The target is translation initiation factor IF-3 from unclassified Enterobacteriaceae.

Target sequence: MNNLKLSKVRLNNENGKLIGIFSLNEALLKSEELNLDLVEINSNTTPPICKLMNYGKFLYKKKRIIKKKNNKILQIKEIKFRPVTNNNDYIIKTKKIIKFLKNGNKTKITIKFKGRETIHKNLGENILERIKKNICDNLKIAIIESFSKKLENQQLLMILAPKNNSI

Starting nanobody (the binder), numbered sequentially along its chain: QVQLQESGGGLVQAGGSLRLSCAASGNDIEDMIMGWYRQAPGKEREFVAAILGERWLFYADSVKGRFTISRDNAKNTVYLQMNSLKPEDTAVYYCASDIVVYWGQGTQVTVSS

In silico complex, binder last:
């Protein structure tokens, strides 16, 4: 917008209708009167085309459109735990689970056992139950789609589906 | 690694209000999931409210419309504004962080009829 001090702009209203051709100063006064932002939408024309709009609302709508399209592409994300998991690992991985669910992804939670770790089946079950209680029961951001309590292929599995109001 | 200290409990008449505070030290709460839980005598500890990020707020059905959770990251503090209090709200209230990994020591709230 530098060097537009004396130049004209082609000004559109909030609905996209051409109001007229004004100086930059006149267009700024109109934006202030309407409590709207003056936004240049096409700089390749002479005079450049500007629009009166609420720019914060425009960015919010643009962000929502992109997110809505991504929600049609369901990817199953996987997070793996060992039966012996310290607090730091639990926090990091559970925050990732929440982020995947907020983004609309189903999340597969796998407890992987190696060798003699299978004697610690109860520790793996406790991790899954802890996640279920916090994410599904308390926060209610997901539902359980599948929950295997039997050790198969040295794994315990739980699949969470996001709880969305719109698809 | 984070220490949580609740305050603001006390005795209040039914219909009254209290504001609980949870001051955190040892780590910043800005990136944490913070929550409030309560335990009445003879009952299991139950979920009350949680805050994720700036604006994701979660409430138990029994407190919706009456309680409000909020945070002040500059003061490293989480709040629970409790309005229209009922005798069944009587409990020890606990602050918790990071998906219930760290707990405070609790603050007693007693609502008389």
């Amino acid at each position: 917008m530098n060097n537009l001090k004396l130049s004209k702009v082609r000004l559109n209203n909030e609905n996209g209708k051409l109001i007229g051709i004004f100086s930059l100063n006149e267009a700024l006064l109109k934006s202030e009167e309407l409590n709207l932002d003056l936004v240049e939408i096409n700089s390749n024309t002479t005079p450049p085309i500007c629009k009166l709009m609420n720019y914060g609302k425009f960015l919010y709508k643009k962000k929502r459109i992109i997110k809505k399209k991504n929600n049609k592409i369901l990817q199953i994300k996987e997070i793996k735990f060992r039966p012996v998991t310290n607090n730091n690992d639990y926090i990091i991985k559970t925050k990732k689970i929440i982020k995947f669910l907020k983004n609309g992804n189903k999340t597969k939670i796998t407890i992987k056992f190696k060798g003699r770790e299978t004697i610690h089946k109860n520790l793996g079950e406790n991790i899954l139950e802890r996640i279920k209680k916090n994410i599904c029961d308390n926060l209610k951001i997901a539902i359980i789609e599948s929950f295997s309590k039997k050790l198969e292929n040295q794994q315990l599995l739980m699949i969470l589906a996001p709880k969305n109001n719109s698809i | 690694q984070v220490q949580l200290q609740e305050s603001g409990g006390g005795l209040v008449q039914a219909g009254g209000s209290l504001r609980l505070s949870c001051a955190a030290s040892g780590n910043d709460i800005e990136d944490m999931i913070m929550g409030w839980y309560r335990q009445a005598p003879g009952k299991e500890r139950e979920f009350v409210a949680a805050i994720l990020g700036e604006r994701w707020l979660f409430y138990a059905d029994s407190v919706k419309g009456r309680f409000t959770i909020s945070r002040d990251n500059a003061k490293n503090t989480v709040y629970l504004q409790m309005n229209s209090l009922k005798p069944e709200d009587t409990a020890v209230y606990y602050c918790a962080s990071d998906i219930v990994v760290y707990w405070g020591q609790g603050t007693q709230v007693t609502v008389s009829s």

All structures and outcomes here are predictions from a model, and real binding may differ.

## Round 1: CDR1 and CDR3

The starting nanobody, the first template, receives I33T+V101I. Its Ile33 grazes the target's Ile98, while Val101 nestles against the target's Asn87, Tyr90 and Ile91. Predicted affinity falls sharply, and the template stays. The variant has no reliable pose. Isoleucine may crowd a site that fits valine, or threonine may be too polar at 33.

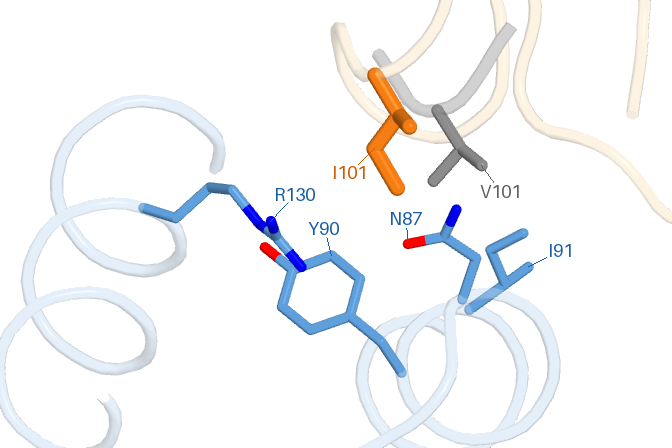
V101I near the target's Asn87, Tyr90 and Ile91, with the old side chain gray, the new one orange and target residues blue. Only one of the repeated predictions is pictured each time, with dashes for its possible hydrogen bonds; a bond that most other predictions lack is treated as absent in the text.

## Round 2: CDR3

V100L+Y102W enlarges two peripheral binder residues: Val100 brushes the target's Arg130 and Asn134, and Tyr102 its Ile91. The modelled interaction gets weaker, so neither edit is kept. With no dependable pose to inspect, crowding from the added bulk is only a guess.

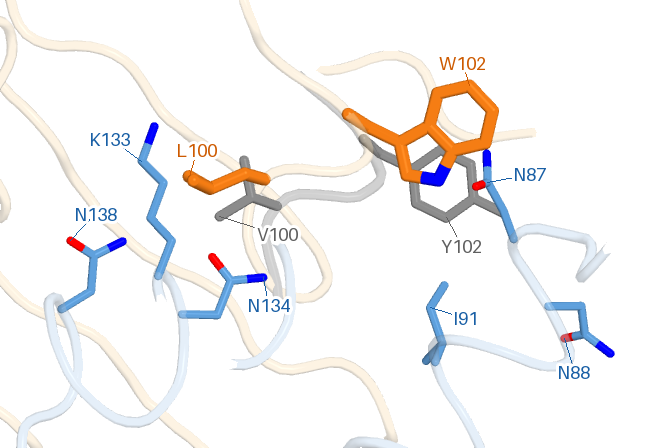
V100L+Y102W near the target's Asn87, Ile91, Asn134 and Asn138.

## Round 3: CDR2 and CDR3

In F58Y+D98G, the binder's Phe58 starts against the target's Leu139 and Ile141, and Asp98 lies on the target's Ile91 with a salt bridge to Lys95. A large fall in predicted affinity leaves the template unchanged. The model cannot place this variant with confidence. Glycine can supply neither the charge nor the packing of Asp98, a plausible cost, though the tyrosine could also contribute.

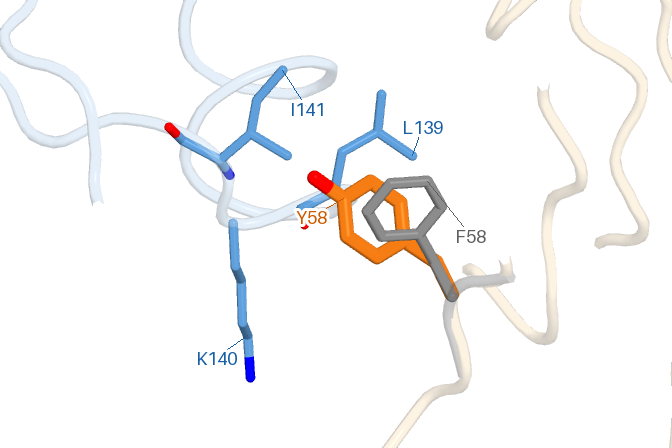
F58Y, laid onto the earlier design's pose, beside the target's Leu139, Lys140 and Ile141.

## Round 4: CDR3

D98N+I99L alters Asp98, the partner of the target's Lys95, and Ile99, which rests on the target's Thr94 and Asn134 and hydrogen-bonds to the latter through its backbone. Predicted affinity falls, and the pair is dropped. Leu99 retains those contacts and adds the target's Ile98. Asn98 still meets Ile91 but cannot form the salt bridge, so the missing charge is the likelier cause.

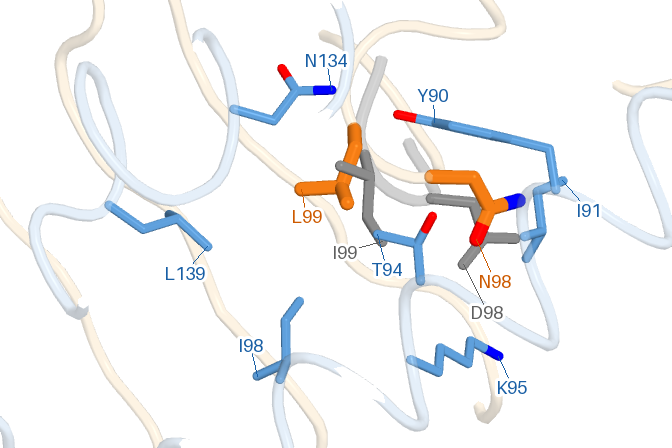
D98N+I99L among the target's Ile91, Thr94, Lys95, Ile98 and Asn134.

## Round 5: CDR2 and CDR3

F58T+I99L replaces the binder's ring on the target's Leu139 and Ile141, along with the isoleucine on its Thr94 and Asn134. The modelled interaction gets stronger, and this becomes the template.

Thr58 stays on Leu139 and hydrogen-bonds to the backbone of the target's Asn138, while Leu99 adds Tyr90 to its contacts. Elsewhere on the binder, Ile33 reaches Leu139, Tyr37 hydrogen-bonds to Asn138 and Trp56 to the Leu139 backbone, although Asp61 loses its salt bridge to the target's Lys140. The smaller threonine may let the binder settle closer to this helix end, but the two edits share the credit.

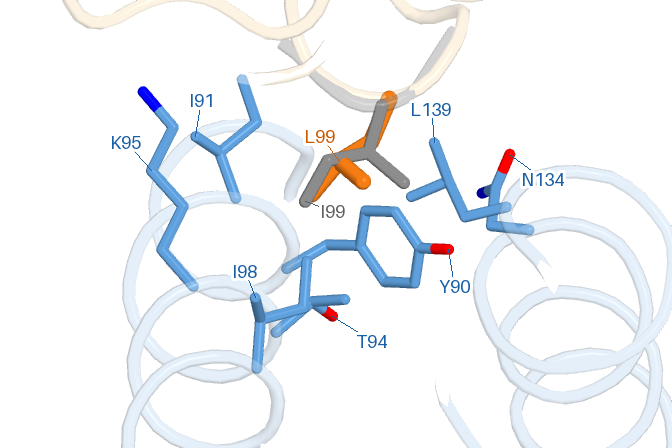
I99L among the target's Tyr90, Thr94 and Asn134.

## Round 6: CDR3

L99N+Y102F changes the binder's Leu99, seated on the target's Tyr90, Thr94 and Asn134, and Tyr102, in light contact with the target's Ile91. Predicted affinity drops steeply, and the template holds. No trustworthy pose emerges. A polar amide probably substitutes poorly for leucine's hydrocarbon surface, though losing the Tyr102 hydroxyl may matter too.

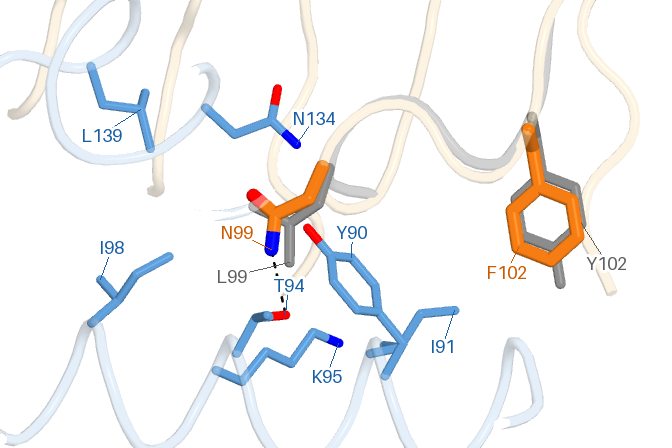
L99N+Y102F near the target's Tyr90, Ile91, Thr94 and Asn134.

## Round 7: CDR2 and CDR3

R55T+L99V shortens Arg55, which skims the target's Ile167, and Leu99 on its Tyr90, Thr94 and Asn134. Predicted affinity is essentially unchanged, and the template is retained. Thr55 has no lasting contact. Val99 gives up packing against Asn134 but keeps the backbone hydrogen bond and the other two neighbours, suggesting that this site accepts several aliphatic shapes.

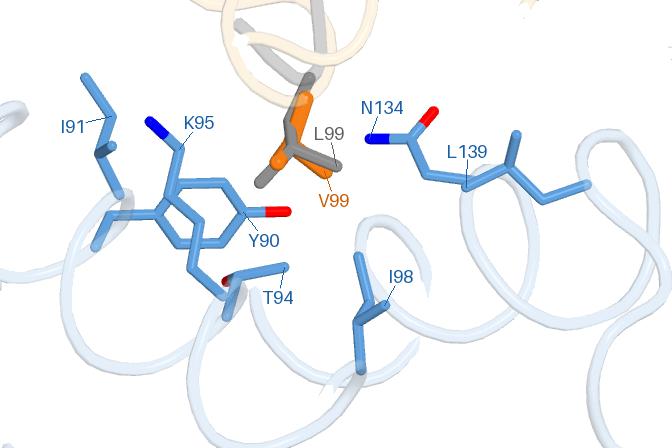
L99V beside the target's Tyr90, Thr94 and Asn134.

## Round 8: CDR2 and CDR3

Y59R+V101L edits the binder's Tyr59, at the fringe of the target's Lys140, and Val101, on its Asn87, Tyr90 and Ile91. The modelled interaction gets much weaker, and both edits are discarded. The pose is uncertain, but arginine could repel Lys140. As in round 1, a larger residue at 101 also accompanies a large loss, hinting at a tight fit there.

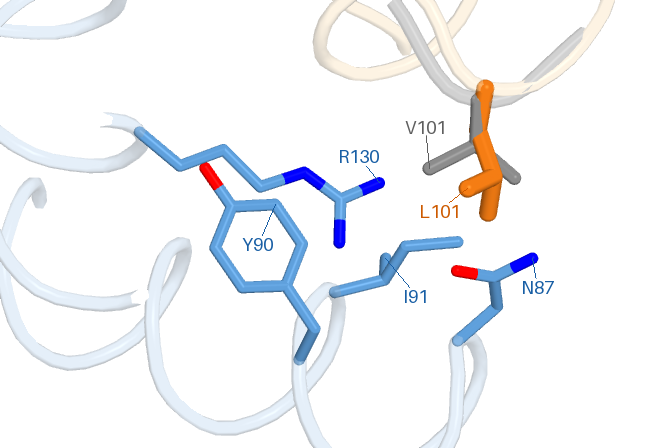
V101L, laid onto the earlier design's pose, near the target's Asn87, Tyr90 and Ile91.

## Round 9: CDR2

G53D+E54D changes two binder residues with no consistent target contact. Predicted affinity rises, and both edits enter the template. Asp53 forms a salt bridge with the target's Lys102, and the binder's Leu52 now leans on the target's Ile98, while Asp54 finds no steady partner. The new charge pair is a plausible explanation, although G53D is not tested alone.

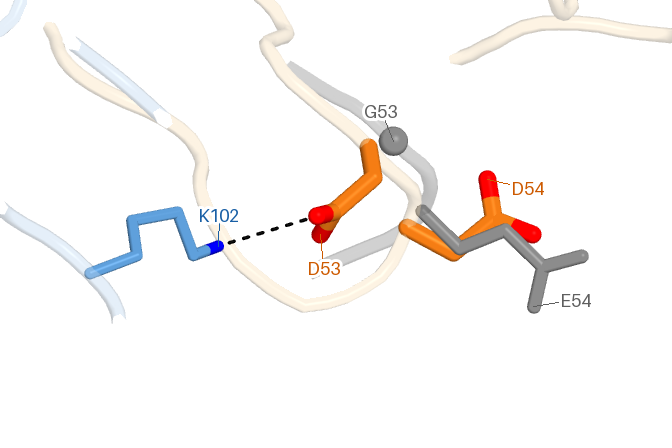
G53D+E54D near the target's Lys102.

## Round 10: CDR1 and CDR3

M32D+V100G replaces Met32, which grazes the target's Lys95, and Val100, which grazes its Asn134. The modelled interaction gets weaker, so the template stands. Asp32 gains a salt bridge to Lys95, Gly100 makes no regular contact, and the binder's Tyr37 loses its hydrogen bond to the target's Asn138. With the binder's Asp98 already serving Lys95, another acid may add too little to repay the loss of methionine.

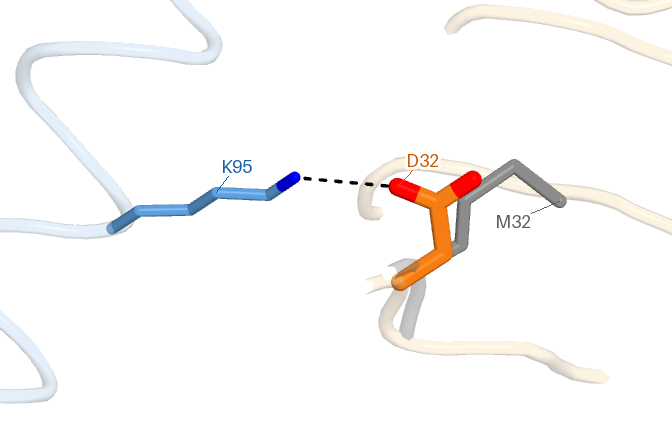
M32D beside the target's Lys95.

## Round 11: CDR1 and CDR2

M32D+T58Y combines the same edit near the target's Lys95 with a change to Thr58, which touches the target's Leu139 and bonds to the Asn138 backbone. Predicted affinity falls a long way, and neither edit is adopted.

Asp32 again pairs with Lys95. Tyr58 covers Leu139 and Ile141 and hydrogen-bonds to the target's Lys102, the binder's Trp56 packs against that lysine, and Asp61 recovers its bridge to Lys140. However, the binder contacts that Ile33, Tyr37 and Trp56 gained in round 5 disappear. This trade does not clearly explain so large a loss, though M32D has now featured in two weaker variants.

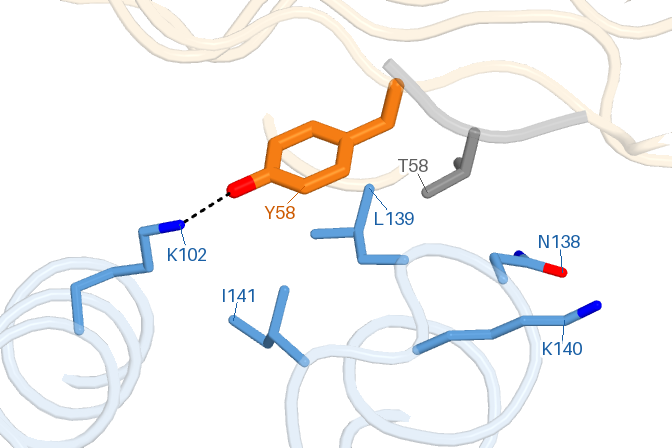
T58Y among the target's Lys102, Asn138, Leu139 and Ile141.

## Round 12: CDR2 and CDR3

T58Y+D98N alters Thr58, on the target's Asn138 and Leu139, and Asp98, on its Ile91 and Lys95. The modelled interaction is again far weaker, and the template remains. Tyr58 makes the same contacts as in round 11, and the binder's Ile33 and Tyr37 again lose theirs with Leu139 and Asn138. Asn98 keeps Ile91 but lacks the salt bridge. Every variant without Asp98 has lost ground, which suggests its charge matters.

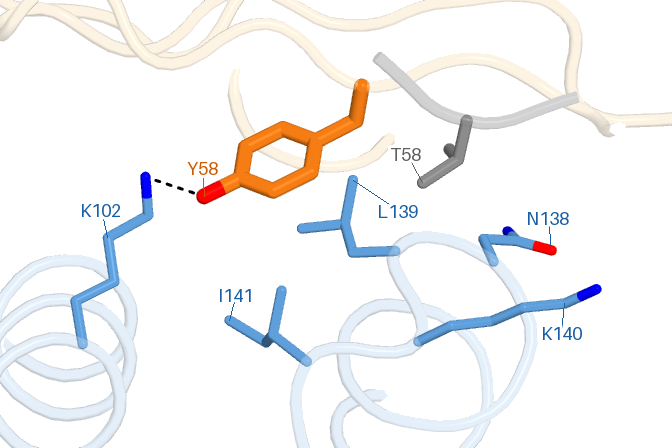
T58Y near the target's Lys102, Leu139, Lys140 and Ile141.

## Round 13: CDR2

W56D+T58F replaces two binder residues that hydrogen-bond to the target's backbone: Trp56 at Leu139, with packing on Ile141, and Thr58 at Asn138. Predicted affinity falls heavily, and the pair is set aside. The binder shifts position, with Asp56 bridging to the target's Lys102 and Phe58 lying on Leu139 and Ile141. Both backbone bonds vanish, as does the bond from the binder's Tyr37 to Asn138, and the new contacts apparently fail to compensate in this template.

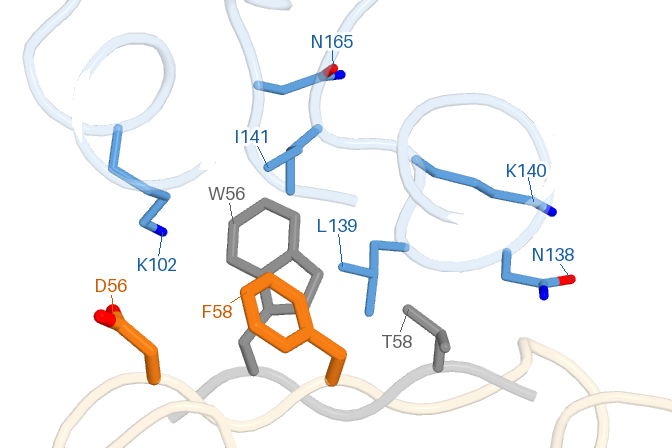
W56D+T58F near the target's Lys102, Asn138, Leu139 and Ile141.

## Round 14: CDR1 and CDR3

D31P+L99E changes Asp31, whose backbone hydrogen-bonds to the target's Lys95, and Leu99, on its Tyr90, Thr94 and Asn134. The modelled interaction gets much weaker, leaving the template as it is. Pro31 only brushes Lys95. Glu99 keeps the backbone bond to Asn134 and lies against Thr94 and Lys95, but leaves Tyr90 and forms no salt bridge. Despite extra packing from the binder's Met32 and Ile33, the lost hydrogen bond and a charge in an aliphatic site probably both cost something.

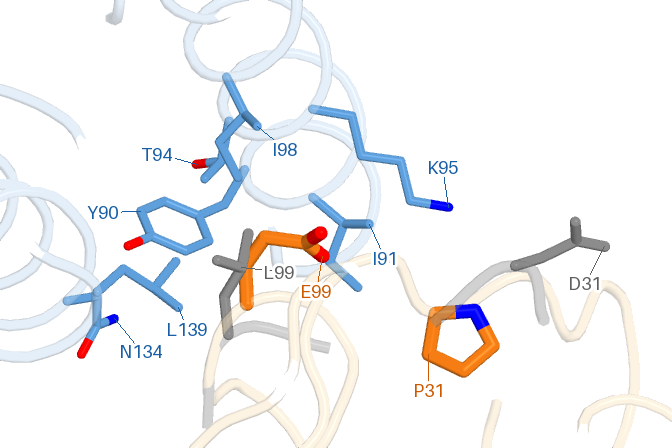
D31P+L99E, showing the target's Tyr90, Thr94, Lys95 and Asn134.

## Round 15: CDR2 and CDR3

T58Y+V100G edits Thr58, on the target's Asn138 and Leu139, and Val100, just within reach of its Asn134. Predicted affinity rises, making this the new template.

Tyr58 again spans Leu139 and Ile141 and hydrogen-bonds to the target's Lys102, while Gly100 merely skims its Arg130. The binder's Ile33 moves from Leu139 to Lys95, Phe47 meets Leu139 and Trp56 meets Lys102. Its Tyr37 and Leu52 lose contact with the target's Asn138 and Ile98, respectively. Both edits appeared earlier in weaker variants, so context matters: those carried M32D or changed Asp98. Glycine may also give CDR3 the freedom to accommodate a ring at 58.

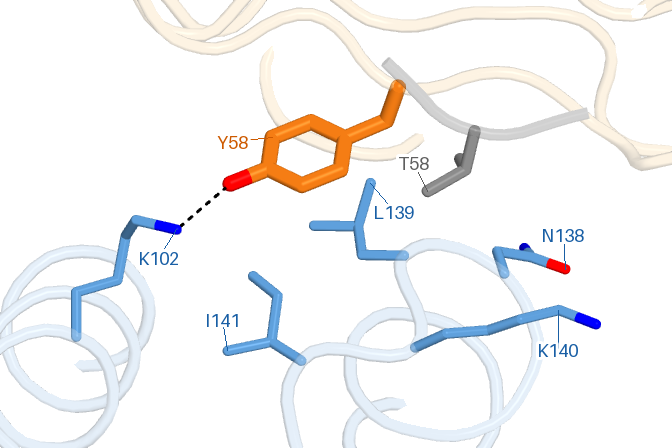
T58Y beside the target's Lys102, Leu139 and Ile141.

## Round 16: CDR2

W56D+Y58F changes Trp56, which lies against the target's Lys102, and Tyr58, which hydrogen-bonds to it and covers Leu139 and Ile141. The modelled interaction holds about level, and the template is not replaced. Phe58 preserves the hydrophobic contacts, and a salt bridge from Asp56 to Lys102 may offset the lost packing and hydroxyl.

This variant differs from the much weaker one in round 13 only by V100G. Glycine therefore helps in this background, although its own sparse contacts do not show why.

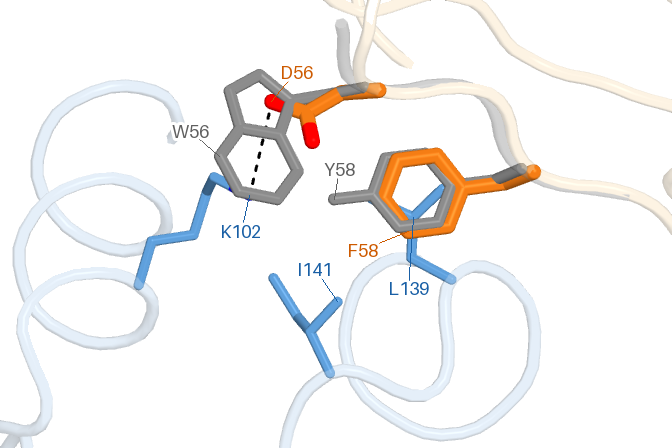
W56D+Y58F near the target's Lys102, Leu139 and Ile141.

## Round 17: CDR2 and CDR3

W56Y+Y102V shrinks the binder's Trp56, on the target's Lys102, and Tyr102, which brushes the target's Asn87 and Ile91. Predicted affinity falls, and the edits are not kept. Tyr56 still meets the lysine, but Val102 has no steady contact. The binder's Leu99 also loses its backbone bond to the target's Asn134, and Val101 comes away from Tyr90. Tyr102 may thus help position CDR3 despite touching little itself.

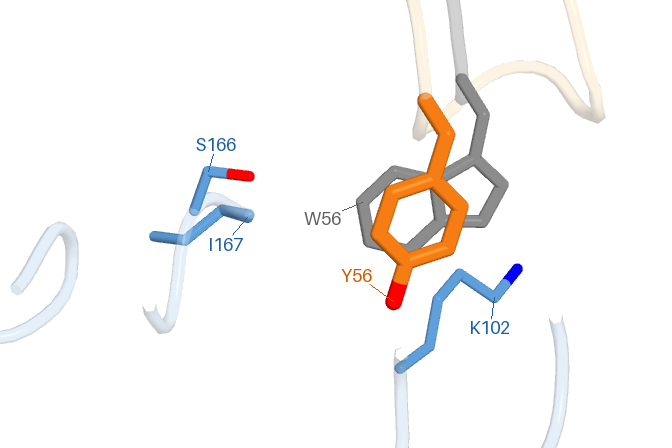
W56Y near the target's Lys102, Ser166 and Ile167.

## What the predictions favor

The best design is the round 15 template, carrying G53D+E54D+F58Y+I99L+V100G. Its interface is confidently modelled, and its predicted affinity is far above that of the start.

Final sequence: QVQLQESGGGLVQAGGSLRLSCAASGNDIEDMIMGWYRQAPGKEREFVAAILDDRWLYYADSVKGRFTISRDNAKNTVYLQMNSLKPEDTAVYYCASDLGVYWGQGTQVTVSS

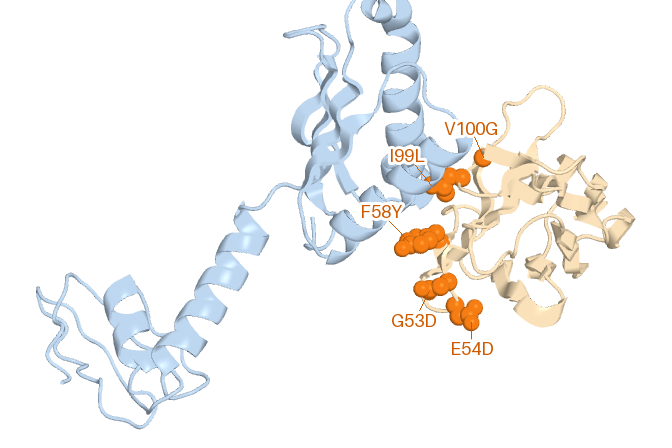
The whole final complex, with the target pale blue, the binder pale orange and side chains that differ from the start as orange spheres.

Along the target's helices, the predictions favor a compact, largely aliphatic CDR3 with one acid. Asp98 pairs with the target's Lys95, which also contacts the binder's Ile33 and the Asp31 backbone. Position 99 suits leucine, isoleucine or valine, and in the final design Leu99 lies on the target's Asn134 and Leu139, with a backbone bond to Asn134. Val101 fits against the target's Asn87, Tyr90 and Ile91.

The target's Leu139 and Ile141 take an aromatic ring at binder position 58, best accompanied by Gly100, while threonine offers another arrangement with Val100. In the framework, Phe47 covers the target's Asn138 and Leu139, and Asp61 pairs with its Lys140. The target's Lys102 accepts either Trp56 with Tyr58 or Asp56 with Phe58. The Asp53 bridge to that lysine is not among the final design's main contacts.

Since all edits came in pairs, the cautions are tentative. The predictions argue against removing the charge at binder position 98, making 99 polar, enlarging 101, replacing Tyr102, or placing proline at 31 or aspartate at 32. An added salt bridge does not by itself ensure higher predicted affinity.